# Antibody swaps against a BolA-like protein

The surface this antibody Fv covers on its target, a fungal BolA-like protein, consists of a helical patch, a loop bearing tryptophan and histidine, and the edge of a β-strand.

Target sequence: MLKYNSVVKQLSKRLYSMSSQEQYIYDKITKQLNPKSLQVADISGGCGSMFSIQVSSEKFKGLSIVKQHKLVNEILKDDIGKWHGLQLKTSSKV

Starting Fv: VH: EVQLVESGAEVKKPGSSVKVSCKASGDNFLEYTFSWVRQAPGQGLEWMGGILPLFDLTNYAQKFQGRVTITADESTSTAYMELSSLRSEDTAVYYCARTPQSEYEILLSYYGMGVWGQGTTVTVSS VL: QSALTQPASVSGSLGQSVTISCTGSSSKFGNLKFVSWYQQHPGKAPNLMIYDTNRASGVSNRFSGSKSGNTASLTISGLQAEDEADYYCSSLGNNKENVFGGGTKLTVL

Here is the predicted structure of the unmutated complex.
């Protein structure tokens, strides 16, 4: 059901160009989590209503997966409510 | 084995409110999206709204906006639906349902209701 | 009246195939998104069969879903007596609400 390989392919095709919405989300997460890796993709065909986010950060160390997800929600609180879906993968491994 | 166990049947008078509970077994209550769906006698299914407890994010069907309130209590792994200003047309079976398990997908728009409660009959009569 | 239109009933003989359609109004939907199909036997809660175009866990490969534009279809092959039930589609509408179709009664002859 969730398509990790599909997300990776989408990001590969867009390595040199992110939409303004994708860039906005990317910058917001970068500022707060200083991630080792971060990938943000609009998976709604450009409609800005579904996003895939993969993020690894040392700031997740010691947090359960649920707490890591809650931290991302706090960062994107004003944005997530506007979306239809979110694929979120977090990792403390850097 | 995930189960959703709803509260018992209720008989209510017009103008009152009803609050139906839905207790989820299993782990990870916060990461599932819970929906409330009703079915009047002899009628089809009608989505009322849902909640993602992890983000405290609610959505309601326009028809019920202003009359329905959906909440969740993570300490008891229980979702709630309260419907106010009851009328005879609100007589129905009320189901809770939750999304299928996903390791990294968080569904904000409540499609794919994979686990269902047994249903709670609410009868509104004078 | 539902914004997702299903035939009121369909029928098929044991061992045959049937297809149940689900069509959204263009005013409530663009292309259909996140279409799901539910089976409901009398007196029971609904059971998820198809999630988007994929079978739900444990569902027989006799059930398949497809969609194109504003129309989704549930196809049931090799009909069995136990397939006699009501079937509902659902889709994401505008304004973040899920919408159910009106339901289709399947009779197995």
């Amino acid at each position: 059901m969730l398509k990790y390989n599909s997300v990776v392919k989408q990001l590969s095709k867009r390595l040199y160009s992110m939409s303004s919405q994708e860039q906005y989300i990317y910058d917001k997460i970068t500022k707060q989590l200083n991630p080792k890796s971060l990938q943000v993709a609009d998976i709604s065909g450009g409609c800005g209503s579904m996003f895939s986010i993969q993020v690894s950060s040392e700031k997740f160390k010691g947090l359960s997966i649920v707490k890591q997800h809650k931290l991302v929600n706090e960062i994107l609180k004003d944005d997530i409510g506007k979306w239809h879906g979110l694929q979120l993968k977090t990792s403390s491994k850097v | 084995e995930v189960q959703l166990v709803e509260s018992g049947a209720e008989v209510k008078k017009p103008g009152s409110s009803v609050k139906v509970s839905c207790k989820a077994s299993g782990d990870n209550f916060l990461e599932y999206t819970f929906s409330w769906v009703r079915q009047a006698p002899g009628q089809g299914l009608e989505w009322m709204g849902g909640i993602l407890p992890l983000f405290d994010l609610t959505n309601y069907a326009q028809k019920f906006q202003g009359r329905v309130t959906i909440t969740a209590d993570e300490s008891t792994s229980t979702a709630y639906m309260e419907l106010s200003s009851l009328r005879s047309e609100d007589t129905a079976v009320y189901y809770c349902a939750r999304t299928p398990q996903s390791e990294y997908e968080i569904l904000l728009s409540y499609y794919g209701m994979g686990v269902w409660g047994q249903g709670t009959t609410v009868t509104v009569s004078s | 009246q539902s914004a997702l239109t299903q035939p009121a009933s369909v029928s098929g003989s044991l061992g045959q195939s049937v297809t149940i359609s689900c069509t959204g109004s263009s005013s409530k939907f663009g292309n259909l998104k996140f279409v799901s199909w539910y089976q409901q036997h009398p007196g029971k809660a609904p059971n998820l069969m198809i999630y988007d175009t994929n079978r739900a866990s444990g569902v027989s490969n006799r059930f398949s879903g497809s969609k194109s534009g504003n129309t989704a279809s549930l196809t049931i092959s090799g009909l069995q007596a136990e397939d006699e039930a009501d079937y509902y589609c659902s889709s994401l509408g505008n304004n973040k609400e899920n919408v159910f179709g009106g339901g289709t009664k399947l009779t197995v002859l």

Binder residues are marked HC or LC for the heavy or light chain, and unmarked residues are the target's. Numbering is sequential along each chain. All structures and binding effects here are computed, and none has been checked by experiment.

At the start, CDR-H3 pairs with the target's main chain, HC I106 at L86 and HC L108 and HC S109 at H84. CDR-H2 rests on the helical patch, while LC K96 reaches the backbone of G81 and W83. Each candidate is made from, and compared with, the template, meaning the best design so far.

1. The first swap is HC L108Y in CDR-H3, where the leucine nestles among I80, W83, G85 and L86. The candidate is predicted to bind far more weakly. It cannot be placed reliably on the target, so there are no new contacts to read, but a rigid phenol ring may be too bulky here.

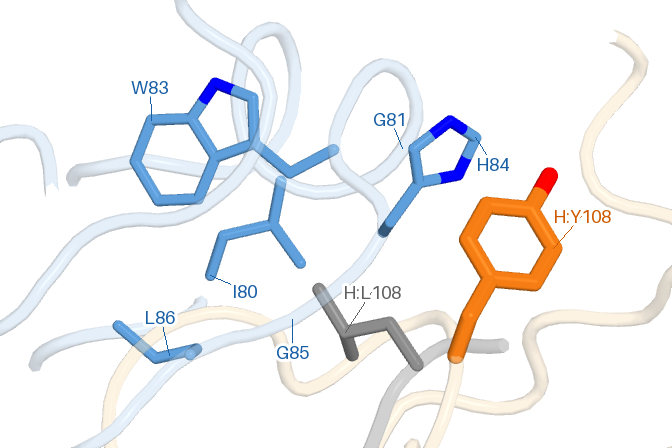
HC L108Y is overlaid on the template's pose near I80, W83 and L86, with the old side chain gray, the new one orange and target residues blue. In every panel, a dashed line is a polar contact in that particular model; the text goes by what most predictions agree on, which may be fewer bonds.

2. HC I106L changes the residue that pairs with the L86 backbone and leans against L88. The modelled interaction gets weaker, and the binding geometry becomes uncertain. Since the two side chains are isomers, shape is the likely issue: β-branched isoleucine favors the extended backbone that strand pairing needs.

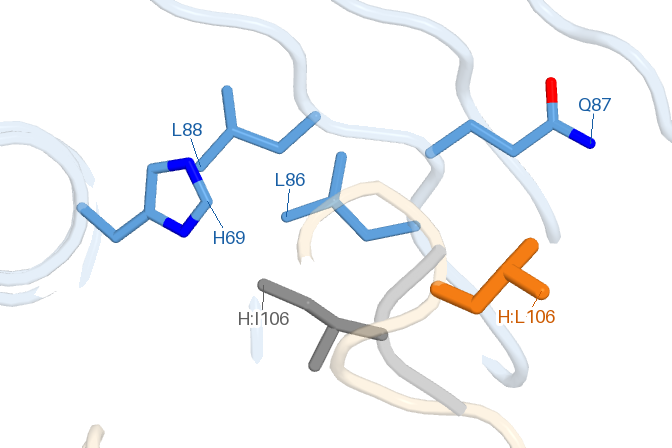
HC I106L is shown beside H69, L86, Q87 and L88.

3. In CDR-H2, HC F55L replaces a ring lying across N73, I80 and L86. This candidate comes out behind in the prediction, with no dependable placement. Leucine is still hydrophobic, but probably too small to span the gap from helix to strand.

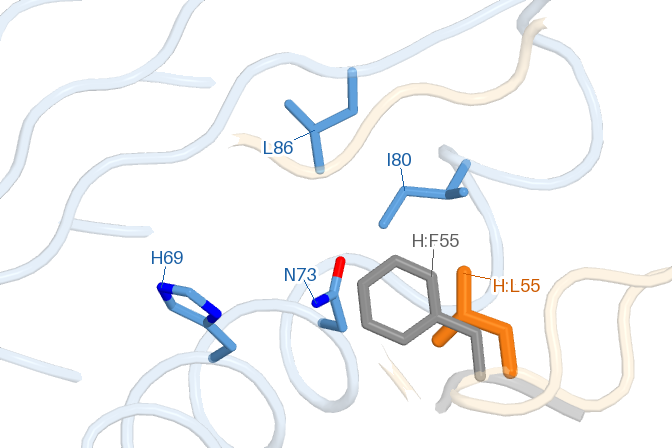
HC F55L appears with H69, N73, I80 and L86.

4. HC Y104V and HC E105Q come together in CDR-H3. The tyrosine only grazes Q87 and L88, while the glutamate rests against Q87. The modelled interaction gets much stronger, and this candidate becomes the template. HC V104 now sits against Q87, HC Q105 brushes H69, L88 and K89, and LC F34 gains contact with H84. A compact β-branched residue and a neutral amide may fit the strand edge better, though neither swap can be credited alone.

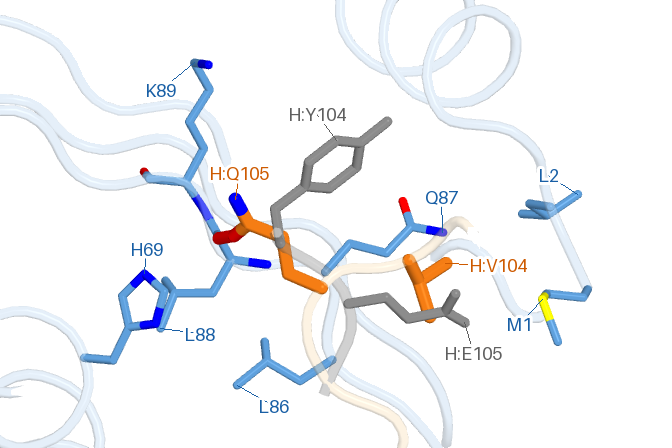
HC Y104V and HC E105Q are shown with H69 and the stretch from L86 to K89.

5. HC L52I alters a CDR-H2 residue with no stable target contact, and HC V104D replaces the valine lying on Q87. The pair scores below the template. HC D104 forms a salt bridge with K89, but the Fv shifts: HC I106 pairs with L88 instead of L86, and HC L108 leaves I80 and W83. The new charge may pull the loop out of register, although HC L52I could also be responsible for the loss.

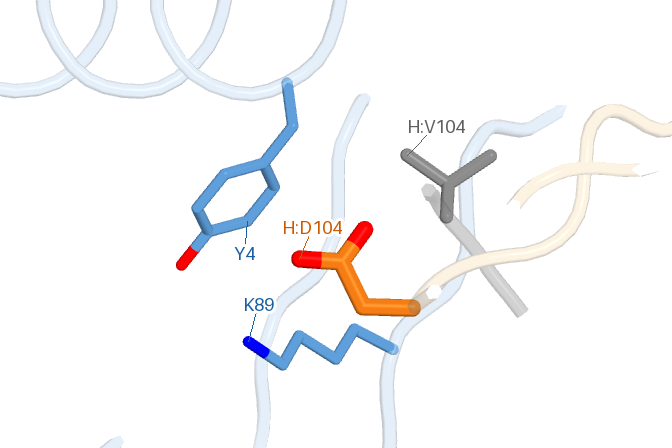
HC V104D is seen near Y4 and K89, with the earlier binder superposed on the new pose.

6. HC F55S and HC L108T put small polar groups at two hydrophobic positions. In this template the phenylalanine touches H69, N73, I80 and L86, and the leucine touches I80 and W83 through L86. Predicted binding is weaker. In a shifted pose, HC S55 hardly reaches N73, while HC T108 keeps I80 and hydrogen-bonds to the backbone of W83 and H84. Those bonds apparently do not repay the lost nonpolar packing.

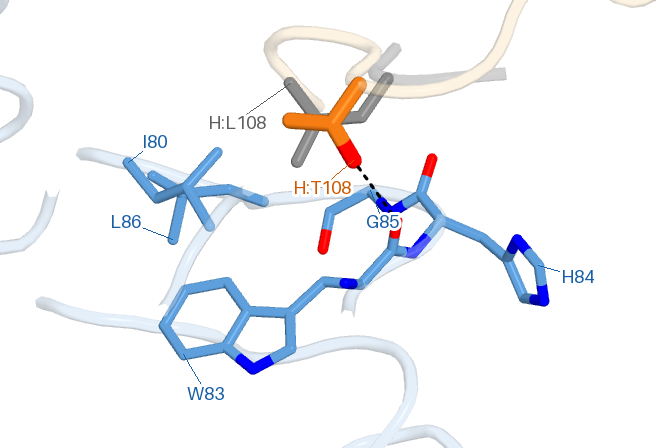
HC L108T is drawn among I80, W83, H84, G85 and L86.

7. HC L108K puts a positive charge where leucine contacts I80 and W83 through L86. The swap is predicted to be very harmful, and no trustworthy complex emerges. Partly burying an ammonium group without an acidic partner is a plausible cost.

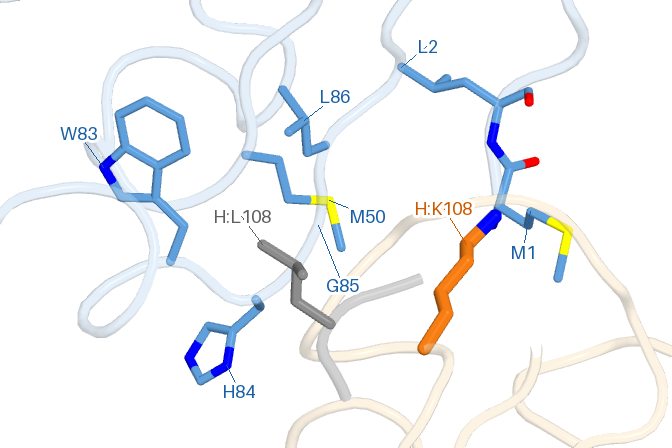
HC L108K is laid onto the template's pose near M50, W83, H84 and L86.

8. HC S109D changes a CDR-H3 serine that hydrogen-bonds to both the backbone and the side chain of H84. The candidate comes out ahead in the prediction and is carried forward. Aspartate packs against H84 and keeps a hydrogen bond to it, though the backbone bonds go, as do the contacts of HC L108 with L86 and LC L92 with H84. A carboxylate may suit the imidazole well enough to outweigh these losses.

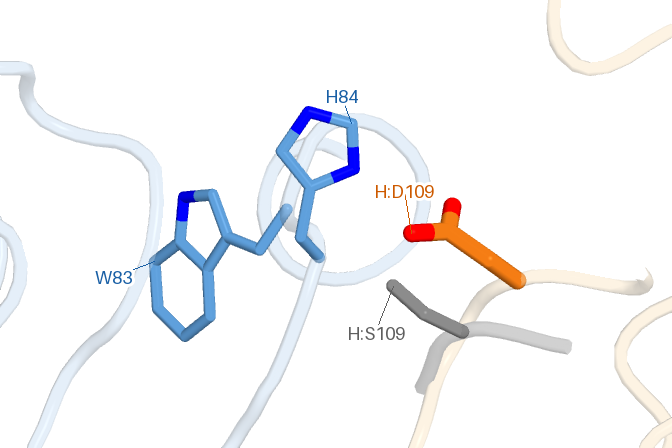
HC S109D is shown next to W83 and H84.

9. HC L107E and HC L108F change neighboring leucines, the first just skimming H84, the second seated against I80, W83, H84 and G85. Together they score far below the template, leaving the pose unresolved. The ring may crowd this site, as suspected for tyrosine, but the glutamate's share cannot be separated.

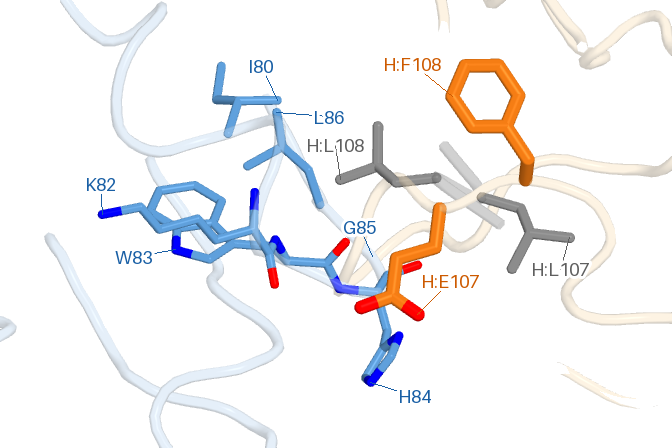
HC L107E and HC L108F are overlaid on the template's pose near I80, K82, W83 and H84.

10. HC L57R replaces a CDR-H2 leucine that lies over G81. The modelled interaction weakens. Arginine hydrogen-bonds to the backbone of I80 and W83, the Fv moves, and LC K96 loses its own bond to W83. The two cations may be competing for the same stretch of backbone.

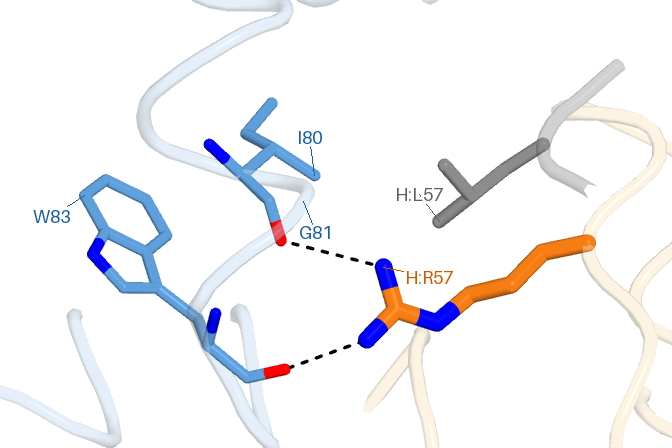
HC L57R appears with I80, G81 and W83.

11. HC I106L is now made in the current template, where isoleucine both packs against L86 and pairs with its backbone. The candidate falls far behind in the prediction and has no reliable docking geometry. Losses in two backgrounds strengthen the inference that isoleucine's shape matters.

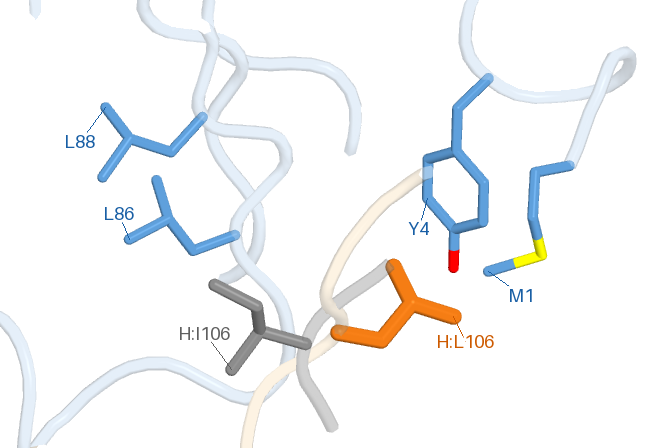
HC I106L is shown with M1, Y4, L86 and L88.

12. In CDR-L3, LC K96I replaces the lysine that donates a hydrogen bond to the W83 backbone. Binding is predicted to be much weaker. Isoleucine finds no lasting contact, the pose shifts, and HC Q105 comes off Q87. Lysine's reach and amino group probably tether this side of the interface.

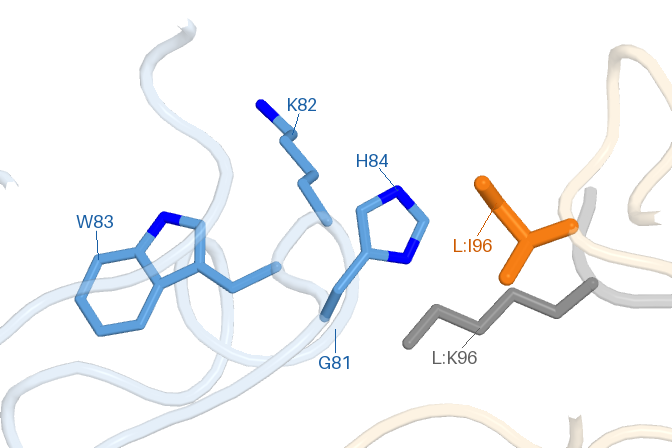
LC K96I is drawn beside G81, K82, W83 and H84.

13. HC E31Y changes a CDR-H1 glutamate that bonded to H69 at the start but has no consistent partner in the template. The swap is predicted to be helpful and is kept. Tyrosine both hydrogen-bonds to H69 and packs against it, suggesting that a ring with a polar tip makes fuller use of this histidine.

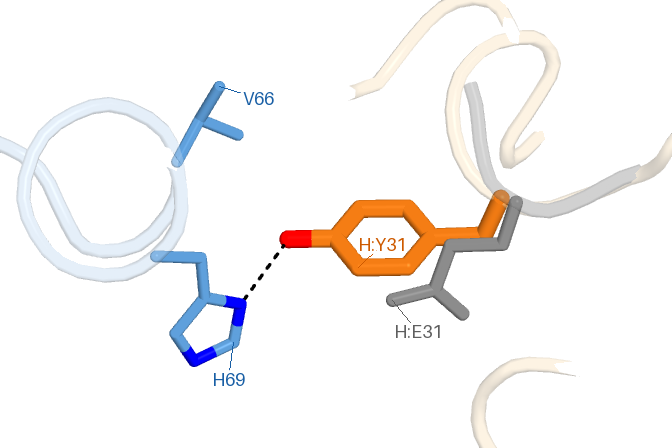
HC E31Y is shown near V66 and H69.

14. HC L52I is made alone, at a leucine that still has no regular contact with the target. It scores far below the template. Isoleucine makes no such contact either, so the interface does not explain the result. An effect on the shape of CDR-H2 is one possibility.

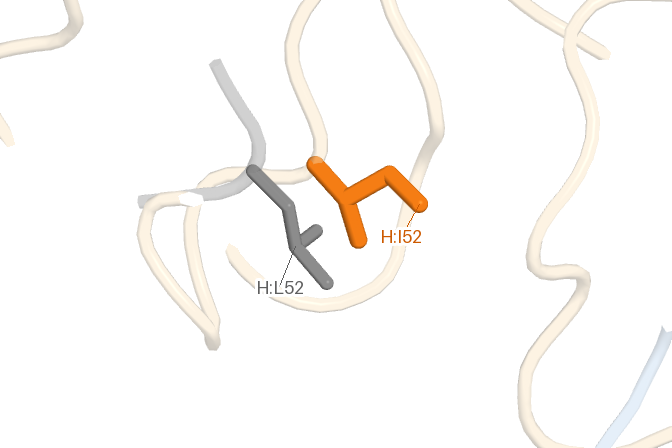
HC L52I is shown with no target residue close enough to draw.

15. HC Q105F is combined with HC L108M. The glutamine now lies against Q87 and L88 and bonds to the L88 backbone, while the leucine contacts I80 and W83 through G85. Predicted binding is about unchanged, and the template stays. In a shifted pose, HC F105 touches I43, M50, L86 and Q87, HC M108 moves to M50, and the salt bridge from HC E74 to K70 breaks. New hydrophobic contacts seem roughly to offset what is lost.

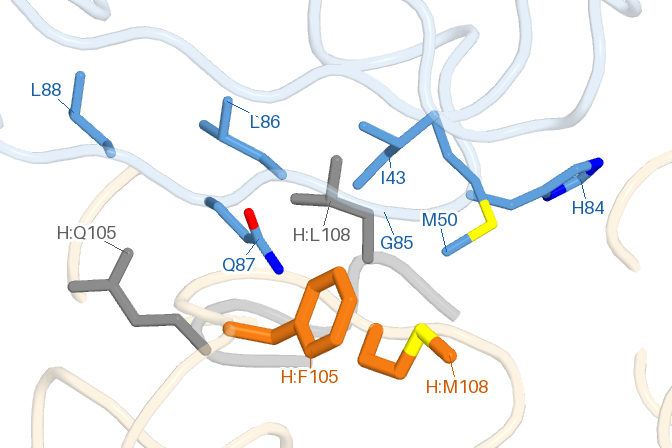
HC Q105F and HC L108M appear with I43, M50 and H84 through L88.

16. HC Q105V replaces the same glutamine, which touches Q87 and L88 and bonds to the latter's backbone. The swap is predicted to be harmless but brings no gain and is not kept. The new valine rests on G85 and L86, HC V104 trades G85 for Q87, and HC I106 stops packing against L86. The loop appears simply to redistribute its contacts.

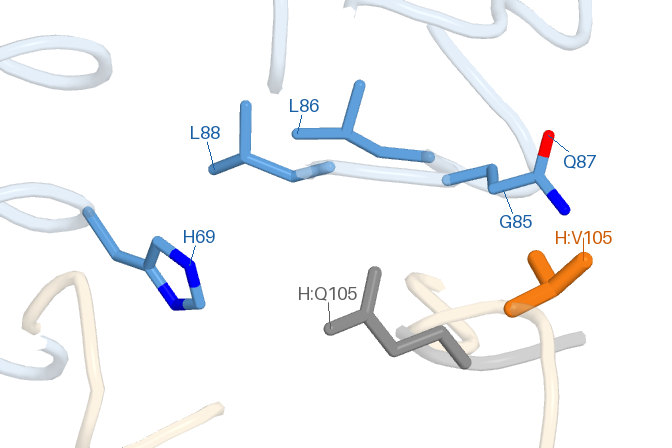
HC Q105V is shown with H69 and G85 through L88.

The best design overall is candidate 13, which carries HC E31Y, HC Y104V, HC E105Q and HC S109D. Its interface is modelled with confidence, and it is predicted to bind far more tightly than the starting Fv.

Final Fv: VH: EVQLVESGAEVKKPGSSVKVSCKASGDNFLYYTFSWVRQAPGQGLEWMGGILPLFDLTNYAQKFQGRVTITADESTSTAYMELSSLRSEDTAVYYCARTPQSEVQILLDYYGMGVWGQGTTVTVSS VL: QSALTQPASVSGSLGQSVTISCTGSSSKFGNLKFVSWYQQHPGKAPNLMIYDTNRASGVSNRFSGSKSGNTASLTISGLQAEDEADYYCSSLGNNKENVFGGGTKLTVL

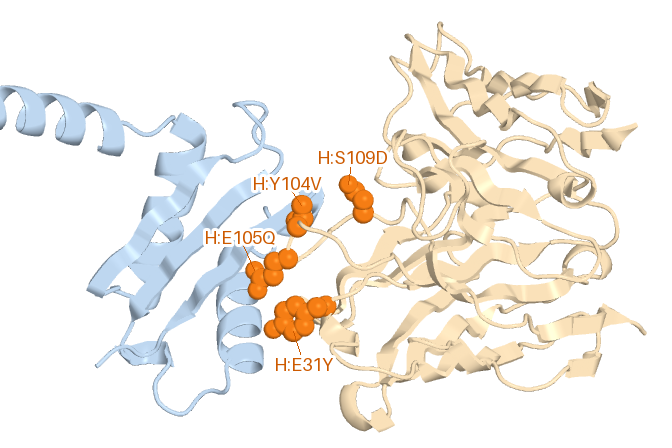
The final complex has the target in pale blue and the binder in pale orange, with side chains that differ from the start as orange spheres.

The predictions favor a binder that pairs CDR-H3 with the backbone of H84 and L86 and packs well-fitted hydrophobic side chains around that pairing: isoleucine at HC 106, leucine at HC 108 and phenylalanine at HC 55. Around this core they favor tyrosine at HC 31 for H69, aspartate at HC 109 for H84, and lysine at LC 96 for the W83 backbone. HC V104 and HC Q105 are favored as a pair, although HC 105 also accepts valine.

The models argue against tyrosine or lysine at HC 108, smaller residues at HC 55, and arginine at HC 57. Exchanging leucine and isoleucine is costly at both HC 106 and HC 52. New polar contacts also deserve caution when they displace the Fv, since the candidates that make that trade come out behind in the prediction.